# Mutating a minibinder against a bacterial protein

The target is a bacterial carboxypeptidase regulatory-like domain-containing protein.

Target sequence: MAESVCVVVHFLDGSLLKGTTRDFRPNCSSFHLIPADGTSPVEVLCRHLKAIFFVKDLAGKRQRRDIRGFLAAPGKTEQGLKISVLFKDGEFLCGHSLTYAADREGFFMFPADPGSNNIRIYVNKSAAVEIKAGPGADVLARQMLRKRTA

Starting binder: NLKKEAKKILKNAKSKKALLKAFEKIFKILEKKGISKALLKKFKQAKKVMKKMSFKHAYQQMKDYIDMLLDDQ

Predicted complex (target, then binder):
Amino acid sequence: MAESVCVVVHFLDGSLLKGTTRDFRPNCSSFHLIPADGTSPVEVLCRHLKAIFFVKDLAGKRQRRDIRGFLAAPGKTEQGLKISVLFKDGEFLCGHSLTYAADREGFFMFPADPGSNNIRIYVNKSAAVEIKAGPGADVLARQMLRKRTA
Amino acid sequence: NLKKEAKKILKNAKSKKALLKAFEKIFKILEKKGISKALLKKFKQAKKVMKKMSFKHAYQQMKDYIDMLLDDQ
């Protein structure tokens, strides 16, 4: 039996739900979310997902924005393949993945920012316009930083 | 099968300390069964990340990785 974990579920339609889940599995057709506002459990259809953010705190960090991009000095404790994801809705994530594969519908990644409230993120590949791995992940991250600062 | 065996070992872990012990047991079984060195490395890397997680998140991560990485083993 899995423990209940805090998540923020983002949907393809742009909506989100915050709460806890204990029955999410990769490759599931659906799972249940217990909303943080105390309302009844919601069945979430996995085909509707953009991403699931597994979080330390459902309230987040109001005065902190995650670092966008990879750290200049790679840490020896960074684990997995560099991954950058540009979603169809314009959101950009970068980090590392131990589960990314070309033939999987989704994968988990760890944010590059060590101070992130996000512990790990499940990404639905169909929600992304671009996914780059390895050196290409660095290139995409640099491109996205230029767009923001320009 | 291997996925079921690993999940059975995992399900009794009730603390992060017990979860790390369960991981070592699972890892030894995977080594004995001849799982690829590349896949074993991914489990070792997952362990390093688990140390920074709460028990609840670490448990769920191990379960997810067993499901995704040991499919059809």
């Amino acid at each position: 039996m899995a423990e209940s974990v805090c998540v923020v579920v983002h949907f393809l339609d742009g909506s989100l739900l915050k709460g806890t889940t204990r029955d999410f599995r990769p490759n599931c057709s659906s799972f249940h979310l217990i909303p943080a506002d105390g309302t009844s459990p919601v069945e979430v259809l996995c085909r509707h997902l953009k991403a699931i953010f597994f979080v330390k705190d459902l309230a987040g960090k109001r005065q902190r924005r995650d670092i966008r991009g990879f750290l200049a000095a790679p840490g020896k404790t960074e684990q997995g393949l560099k991954i950058s994801v540009l979603f169809k809705d314009g959101e950009f994530l970068c980090g590392h993945s131990l589960t990314y594969a070309a033939d999987r519908e989704g994968f988990f990644m760890f944010p590059a920012d060590p101070g992130s409230n996000n512990i790990r993120i499940y990404v639905n590949k169909s929600a992304a316009v671009e996914i780059k791995a390895g050196p290409g992940a660095d290139v995409l991250a640099r491109q996205m930083l230029r767009k923001r600062t320009a | 099968n291997l996925k079921k065996e690993a999940k059975k070992i995992l399900k009794n872990a009730k603390s992060k300390k017990a979860l790390l012990k369960a991981f070592e047991k699972i890892f030894k079984i995977l080594e004995k069964k001849g799982i690829s060195k590349a896949l074993l490395k991914k489990f070792k890397q997952a362990k390093k990340v688990m140390k920074k997680m709460s028990f609840k998140h670490a448990y769920q991560q191990m379960k997810d990785y067993i499901d995704m990485l040991l499919d059809d083993q």

All structures and binding effects here are inferred by computation, not observed in experiments.

## Round 1

Problem: Binder Gln45 and Lys48, in helix 3, both touch target Gln79, and Gln45 also meets target Leu98. In the model, does p.Gln45Ile/p.Lys48Arg tighten or loosen the complex?

Solution: It tightens the modelled complex and becomes the parent, the best design so far. Ile45 packs against target Glu78, Gln79 and Leu98, while Arg48 hydrogen-bonds to the target's Glu78 backbone. A greasier neighbour probably suits that leucine, though either mutation could be responsible.

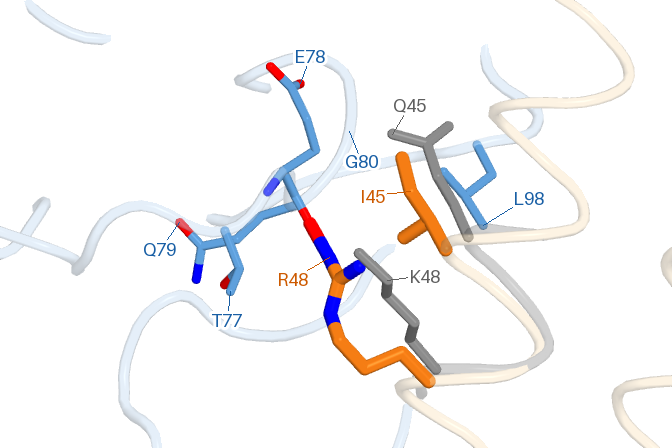
p.Gln45Ile/p.Lys48Arg near target Glu78, Gln79 and Leu98, with old side chains gray, new ones orange and target residues blue. In every panel, a dashed line is a polar contact in that particular model; the text counts only contacts that most of the models share.

## Round 2

Problem: In binder helix 4, Gln61 touches target Phe110 and Arg120, while Asp64 touches target Phe108 and salt-bridges to that arginine. Would p.Gln61Glu/p.Asp64Trp leave predicted binding unaffected?

Solution: No, predicted binding drops sharply, and the parent stays. Glu61 takes over the salt bridge, and Trp64 reaches target Phe24, Pro26 and Phe54. But binder Met53 and His57 lose contacts, suggesting that the bulky ring unseats the helix.

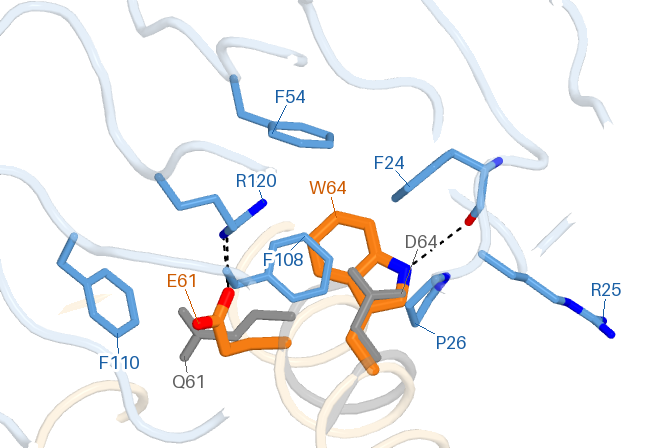
p.Gln61Glu/p.Asp64Trp near target Phe24, Phe108 and Arg120.

## Round 3

Problem: Binder Ala46 grazes target Leu98, and binder Arg48 bonds to the target's Glu78 backbone. Would p.Ala46Gly/p.Arg48Asn be expected to give a better binder?

Solution: No, a predicted equivalent, so the parent stays. Gly46 remains marginal and Asn48 makes no lasting contact. The arginine's hydrogen bond appears dispensable.

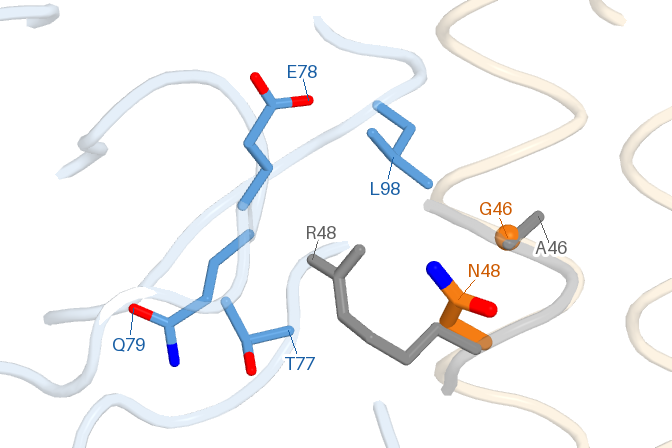
p.Ala46Gly/p.Arg48Asn near target Glu78 and Leu98.

## Round 4

Problem: Binder Lys7, in helix 1, has no stable contact, while Tyr65, in helix 4, lies against target Leu98, Thr99 and Phe110. Does p.Lys7Leu/p.Tyr65His improve predicted binding?

Solution: Yes, and this becomes the parent. His65 keeps target Leu98 and Phe110, and Leu7 stays off the interface. The smaller ring may fit more easily, or leucine may steady the binder's helix; the contacts do not settle it.

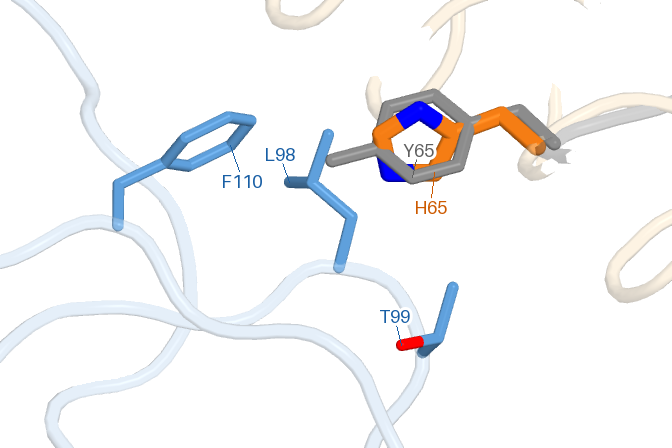
p.Tyr65His beside target Leu98, Thr99 and Phe110.

## Round 5

Problem: In binder helix 4, Tyr59 touches target Glu3, and Gln61 touches target Phe110 and Arg120. What is the predicted effect of p.Tyr59Phe/p.Gln61Thr?

Solution: Positive, and both mutations are carried forward. Phe59 keeps its contact, while Thr61 keeps both of its own and adds a hydrogen bond to target Arg120. Threonine plausibly offers a hydroxyl to the arginine and carbon to the aromatic ring, although its contribution is not isolated.

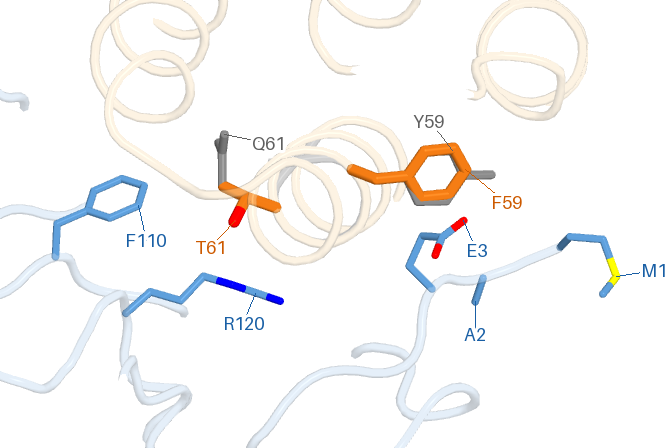
p.Tyr59Phe/p.Gln61Thr near target Glu3, Phe110 and Arg120.

## Round 6

Problem: Late in binder helix 4, Asp67 rests on target Pro26 and Leu69 on target Thr99. Does p.Asp67Glu/p.Leu69Arg tighten or loosen the modelled complex?

Solution: It loosens the modelled complex and is set aside. Arg69 still meets target Thr99, but Glu67 only skims target Arg25 and Pro26. Binder Asp64 and His65 also lose packing, so the longer side chains may disturb their neighbours.

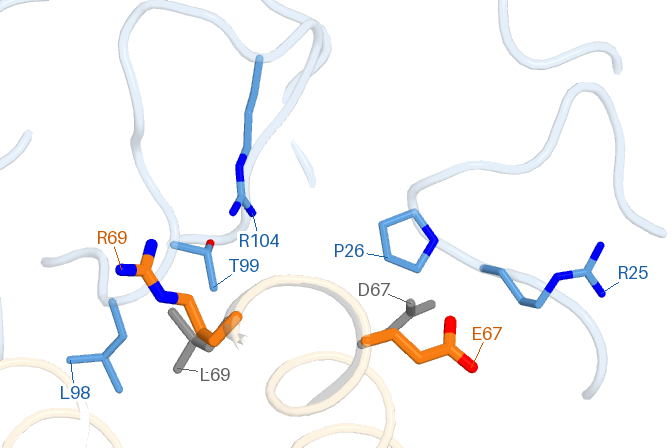
p.Asp67Glu/p.Leu69Arg near target Arg25, Pro26 and Thr99.

## Round 7

Problem: Binder Ala46 brushes target Leu98, and binder Lys63 brushes target Met1 and Ala2. Is it true that p.Ala46Leu/p.Lys63Gln would leave predicted binding unaffected?

Solution: Yes, essentially, and the parent stays. Leu46 now packs against target Leu98 and Gln63 against target Arg25. Contacts added at these margins seem to buy little.

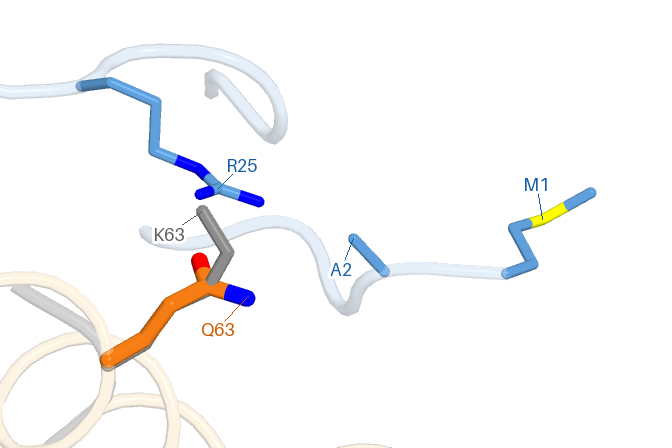
p.Lys63Gln near target Met1, Ala2 and Arg25.

## Round 8

Problem: Binder Lys11, in helix 1, scarcely reaches target Met1, while Lys42, in helix 3, lies against target Leu98. Would ordering p.Lys11Ala/p.Lys42Glu give us a better predicted binder?

Solution: No, a far worse one in the model, so we keep the parent. Ala11 makes no stable contact, Glu42 mostly leaves target Leu98, and binder Lys41 loses its salt bridge to target Glu78. Reversing the charge at 42 may shift helix 3 away from this acidic loop.

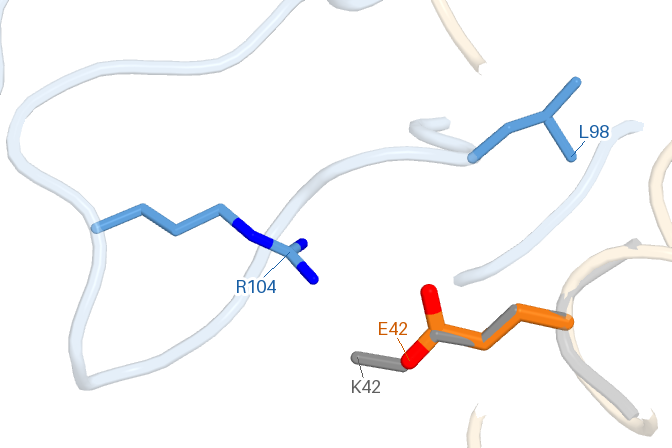
p.Lys42Glu near target Leu98 and Arg104, with the old binder laid onto the new pose.

## Round 9

Problem: Binder Ile45 touches target Glu78, Gln79 and Leu98. Binder Gln60 touches target Ala2, Glu3 and Val5, bonding to the Glu3 backbone. Does p.Ile45Tyr/p.Gln60His improve predicted binding?

Solution: No, it makes predicted binding worse and is dropped. His60 keeps the backbone bond, and Tyr45 reaches target Phe110 and bonds to the target's Gln79 backbone. Yet binder Lys41 and Arg48 lose contacts with that loop, so tyrosine may be too large here.

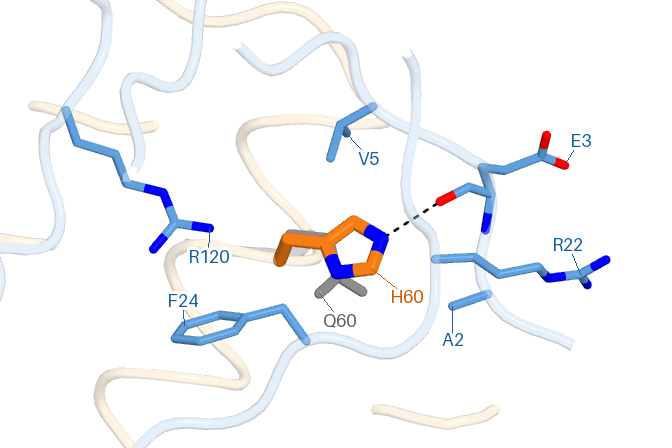
p.Gln60His near target Glu3, Val5 and Arg22.

## Round 10

Problem: Binder Lys41 salt-bridges to target Glu78, and binder Lys56 touches target Glu3. What is the predicted effect of p.Lys41Asn/p.Lys56Ala?

Solution: Neutral, and the parent stays. Both replacements make only glancing contact. Water probably competes for these charges, so the lost Lys41 bridge alone is unlikely to explain rounds 8 and 9.

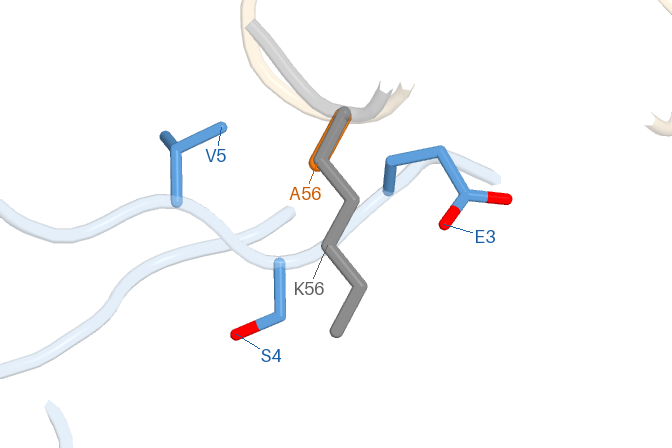
p.Lys56Ala near target Glu3, Ser4 and Val5.

## Round 11

Problem: Binder Lys41 pairs with target Glu78, while binder Asp64 pairs with target Arg120 and touches target Pro26 and Phe108. In the model, does p.Lys41Arg/p.Asp64Asn tighten or loosen the complex?

Solution: It loosens the modelled complex greatly and is discarded. The pose is too uncertain to read contacts from. Arg41 preserves a charge, whereas Asn64 keeps aspartate's shape without its charge, making position 64 the likelier cause.

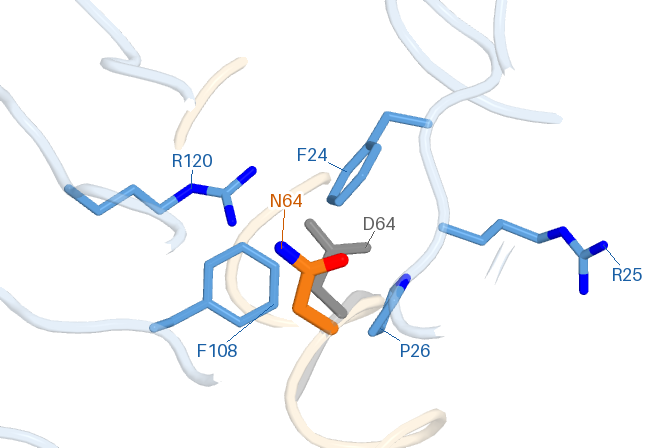
p.Asp64Asn near target Pro26, Phe108 and Arg120, with the variant laid onto the parent's pose.

## Round 12

Problem: Binder Arg48 touches target Thr77 and bonds to the target's Glu78 backbone, while binder Asp67 rests on target Pro26. Would p.Arg48Ala/p.Asp67Glu leave predicted binding unaffected?

Solution: Yes, essentially, so the parent remains. Ala48 loses contact, and Glu67 forms a salt bridge with target Arg25. These may cancel, but round 3 also suggests that Arg48 matters little. Tolerance of Glu67 casts suspicion on Arg69 in round 6.

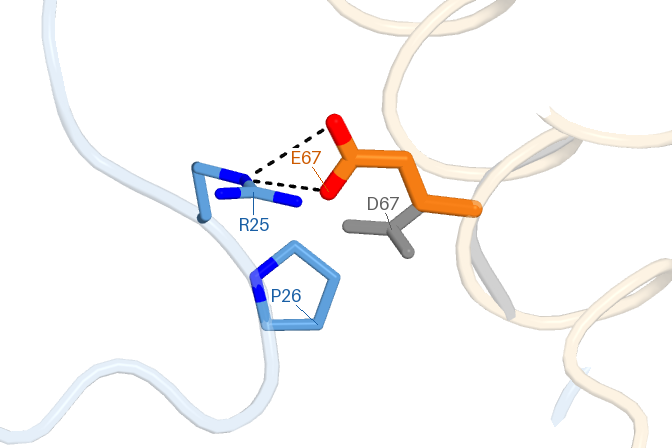
p.Asp67Glu beside target Arg25 and Pro26.

## Round 13

Problem: Binder Arg48 holds the target's Thr77 and Glu78, and binder Asp64 meets target Pro26, Phe108 and Arg120. Would p.Arg48Lys/p.Asp64Val be expected to give a better binder?

Solution: No, a much worse predicted binder, and the parent stays. Lys48 makes no lasting contact. Val64 keeps the packing but cannot salt-bridge to target Arg120. Since position 48 tolerates other changes, the missing carboxylate is the stronger suspect.

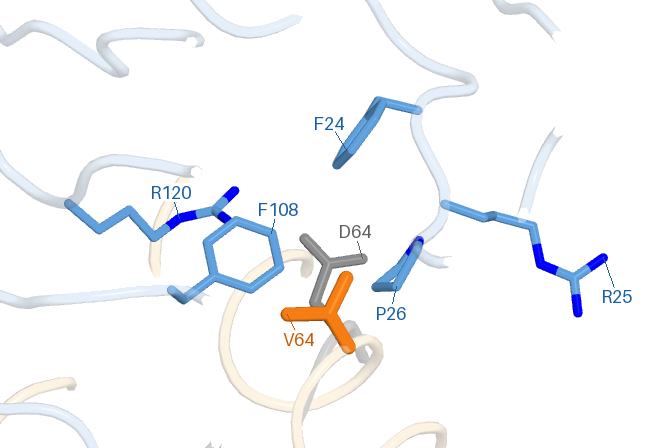
p.Asp64Val near target Pro26, Phe108 and Arg120.

## Round 14

Problem: Binder Met53, in the loop before helix 4, lies against target Phe110 and Ile119, and binder Phe55 against target Glu3. Does p.Met53Arg/p.Phe55Lys improve predicted binding?

Solution: No, predicted binding worsens, and neither mutation is kept. Lys55 salt-bridges to target Glu3, but Arg53 loses target Phe110 and sits near a like charge, target Lys56. Repulsion and poorer hydrophobic cover probably outweigh the new bridge.

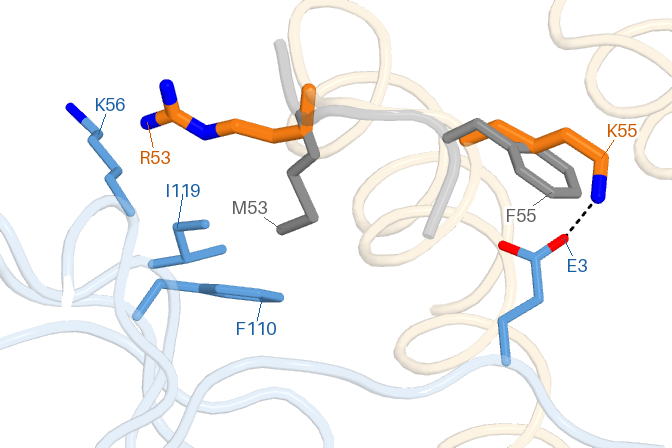
p.Met53Arg/p.Phe55Lys near target Glu3, Lys56, Phe110 and Ile119.

## Round 15

Problem: Binder Lys11 grazes target Met1, and binder Ile45 sits against target Glu78, Gln79 and Leu98. How does p.Lys11Arg/p.Ile45Ala affect predicted binding?

Solution: Negatively, so the parent stays. Arg11 remains peripheral, while Ala45 retains only target Leu98. Alanine appears too short to reach the loop that isoleucine covers.

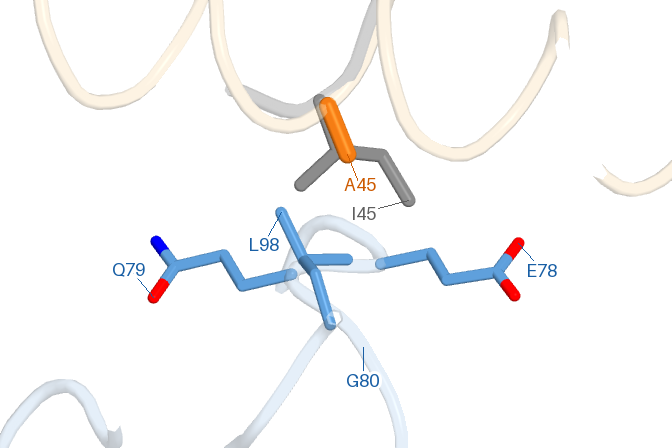
p.Ile45Ala near target Glu78, Gln79 and Leu98.

## Round 16

Problem: Binder Lys42 packs against target Leu98, and binder Lys63 skims target Met1 and Ala2. Does p.Lys42Met/p.Lys63Met tighten or loosen the modelled complex?

Solution: It loosens the modelled complex considerably and is not kept. Met63 makes no stable contact. Met42 touches target Leu81 and Leu98, but binder Ile45 and Arg48 lose contacts with the target's Thr77–Gln79 loop. As in round 8, losing the positive charge at 42 may misplace helix 3, though no specific charge partner is evident.

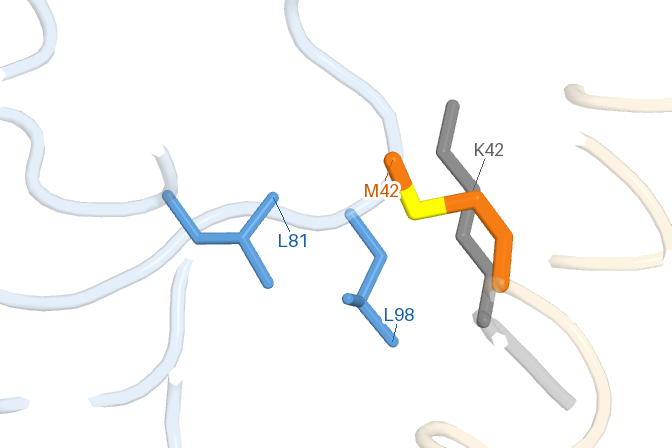
p.Lys42Met beside target Leu81 and Leu98.

## What the predictions favor

The best design comes from round 5 and carries p.Lys7Leu/p.Gln45Ile/p.Lys48Arg/p.Tyr59Phe/p.Gln61Thr/p.Tyr65His. Its interface is confidently modelled, and its predicted binding is far better than the starting binder's.

Final binder: NLKKEALKILKNAKSKKALLKAFEKIFKILEKKGISKALLKKFKIAKRVMKKMSFKHAFQTMKDHIDMLLDDQ

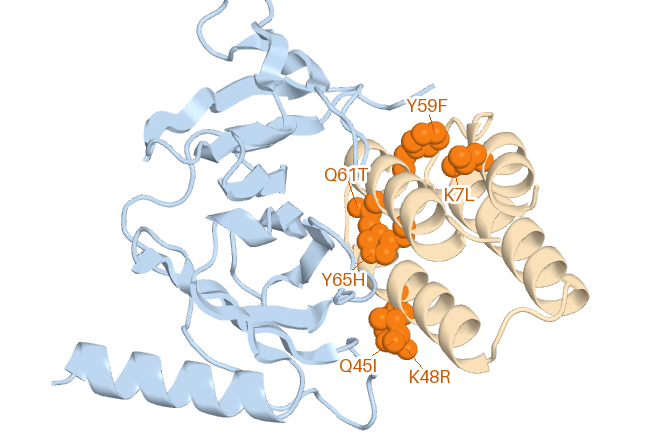
The whole final complex, with the target pale blue, the binder pale orange and the changed side chains as orange spheres.

Mutations come in pairs here, so each preference is an inference. The predictions most strongly favor a small acidic residue at binder position 64, facing target Arg120; every variant that replaces this aspartate fares far worse. Nearby, they favor compact polar residues, Thr61 and His65, against target Phe110. Binder His57 and Met68 also make extensive contacts but are never varied.

Against the target's Leu98 and Thr77–Gln79 loop, they favor a medium-sized hydrophobic residue at binder position 45 and lysine at 42. Binder Met53 and Leu69 appear best left nonpolar, while positions 41, 46, 48 and 56 tolerate smaller side chains.

The predictions argue against large rings at binder positions 45 and 64, alanine at 45, a positive charge beside target Lys56, and giving up Asp64 or Lys42 in exchange for more packing.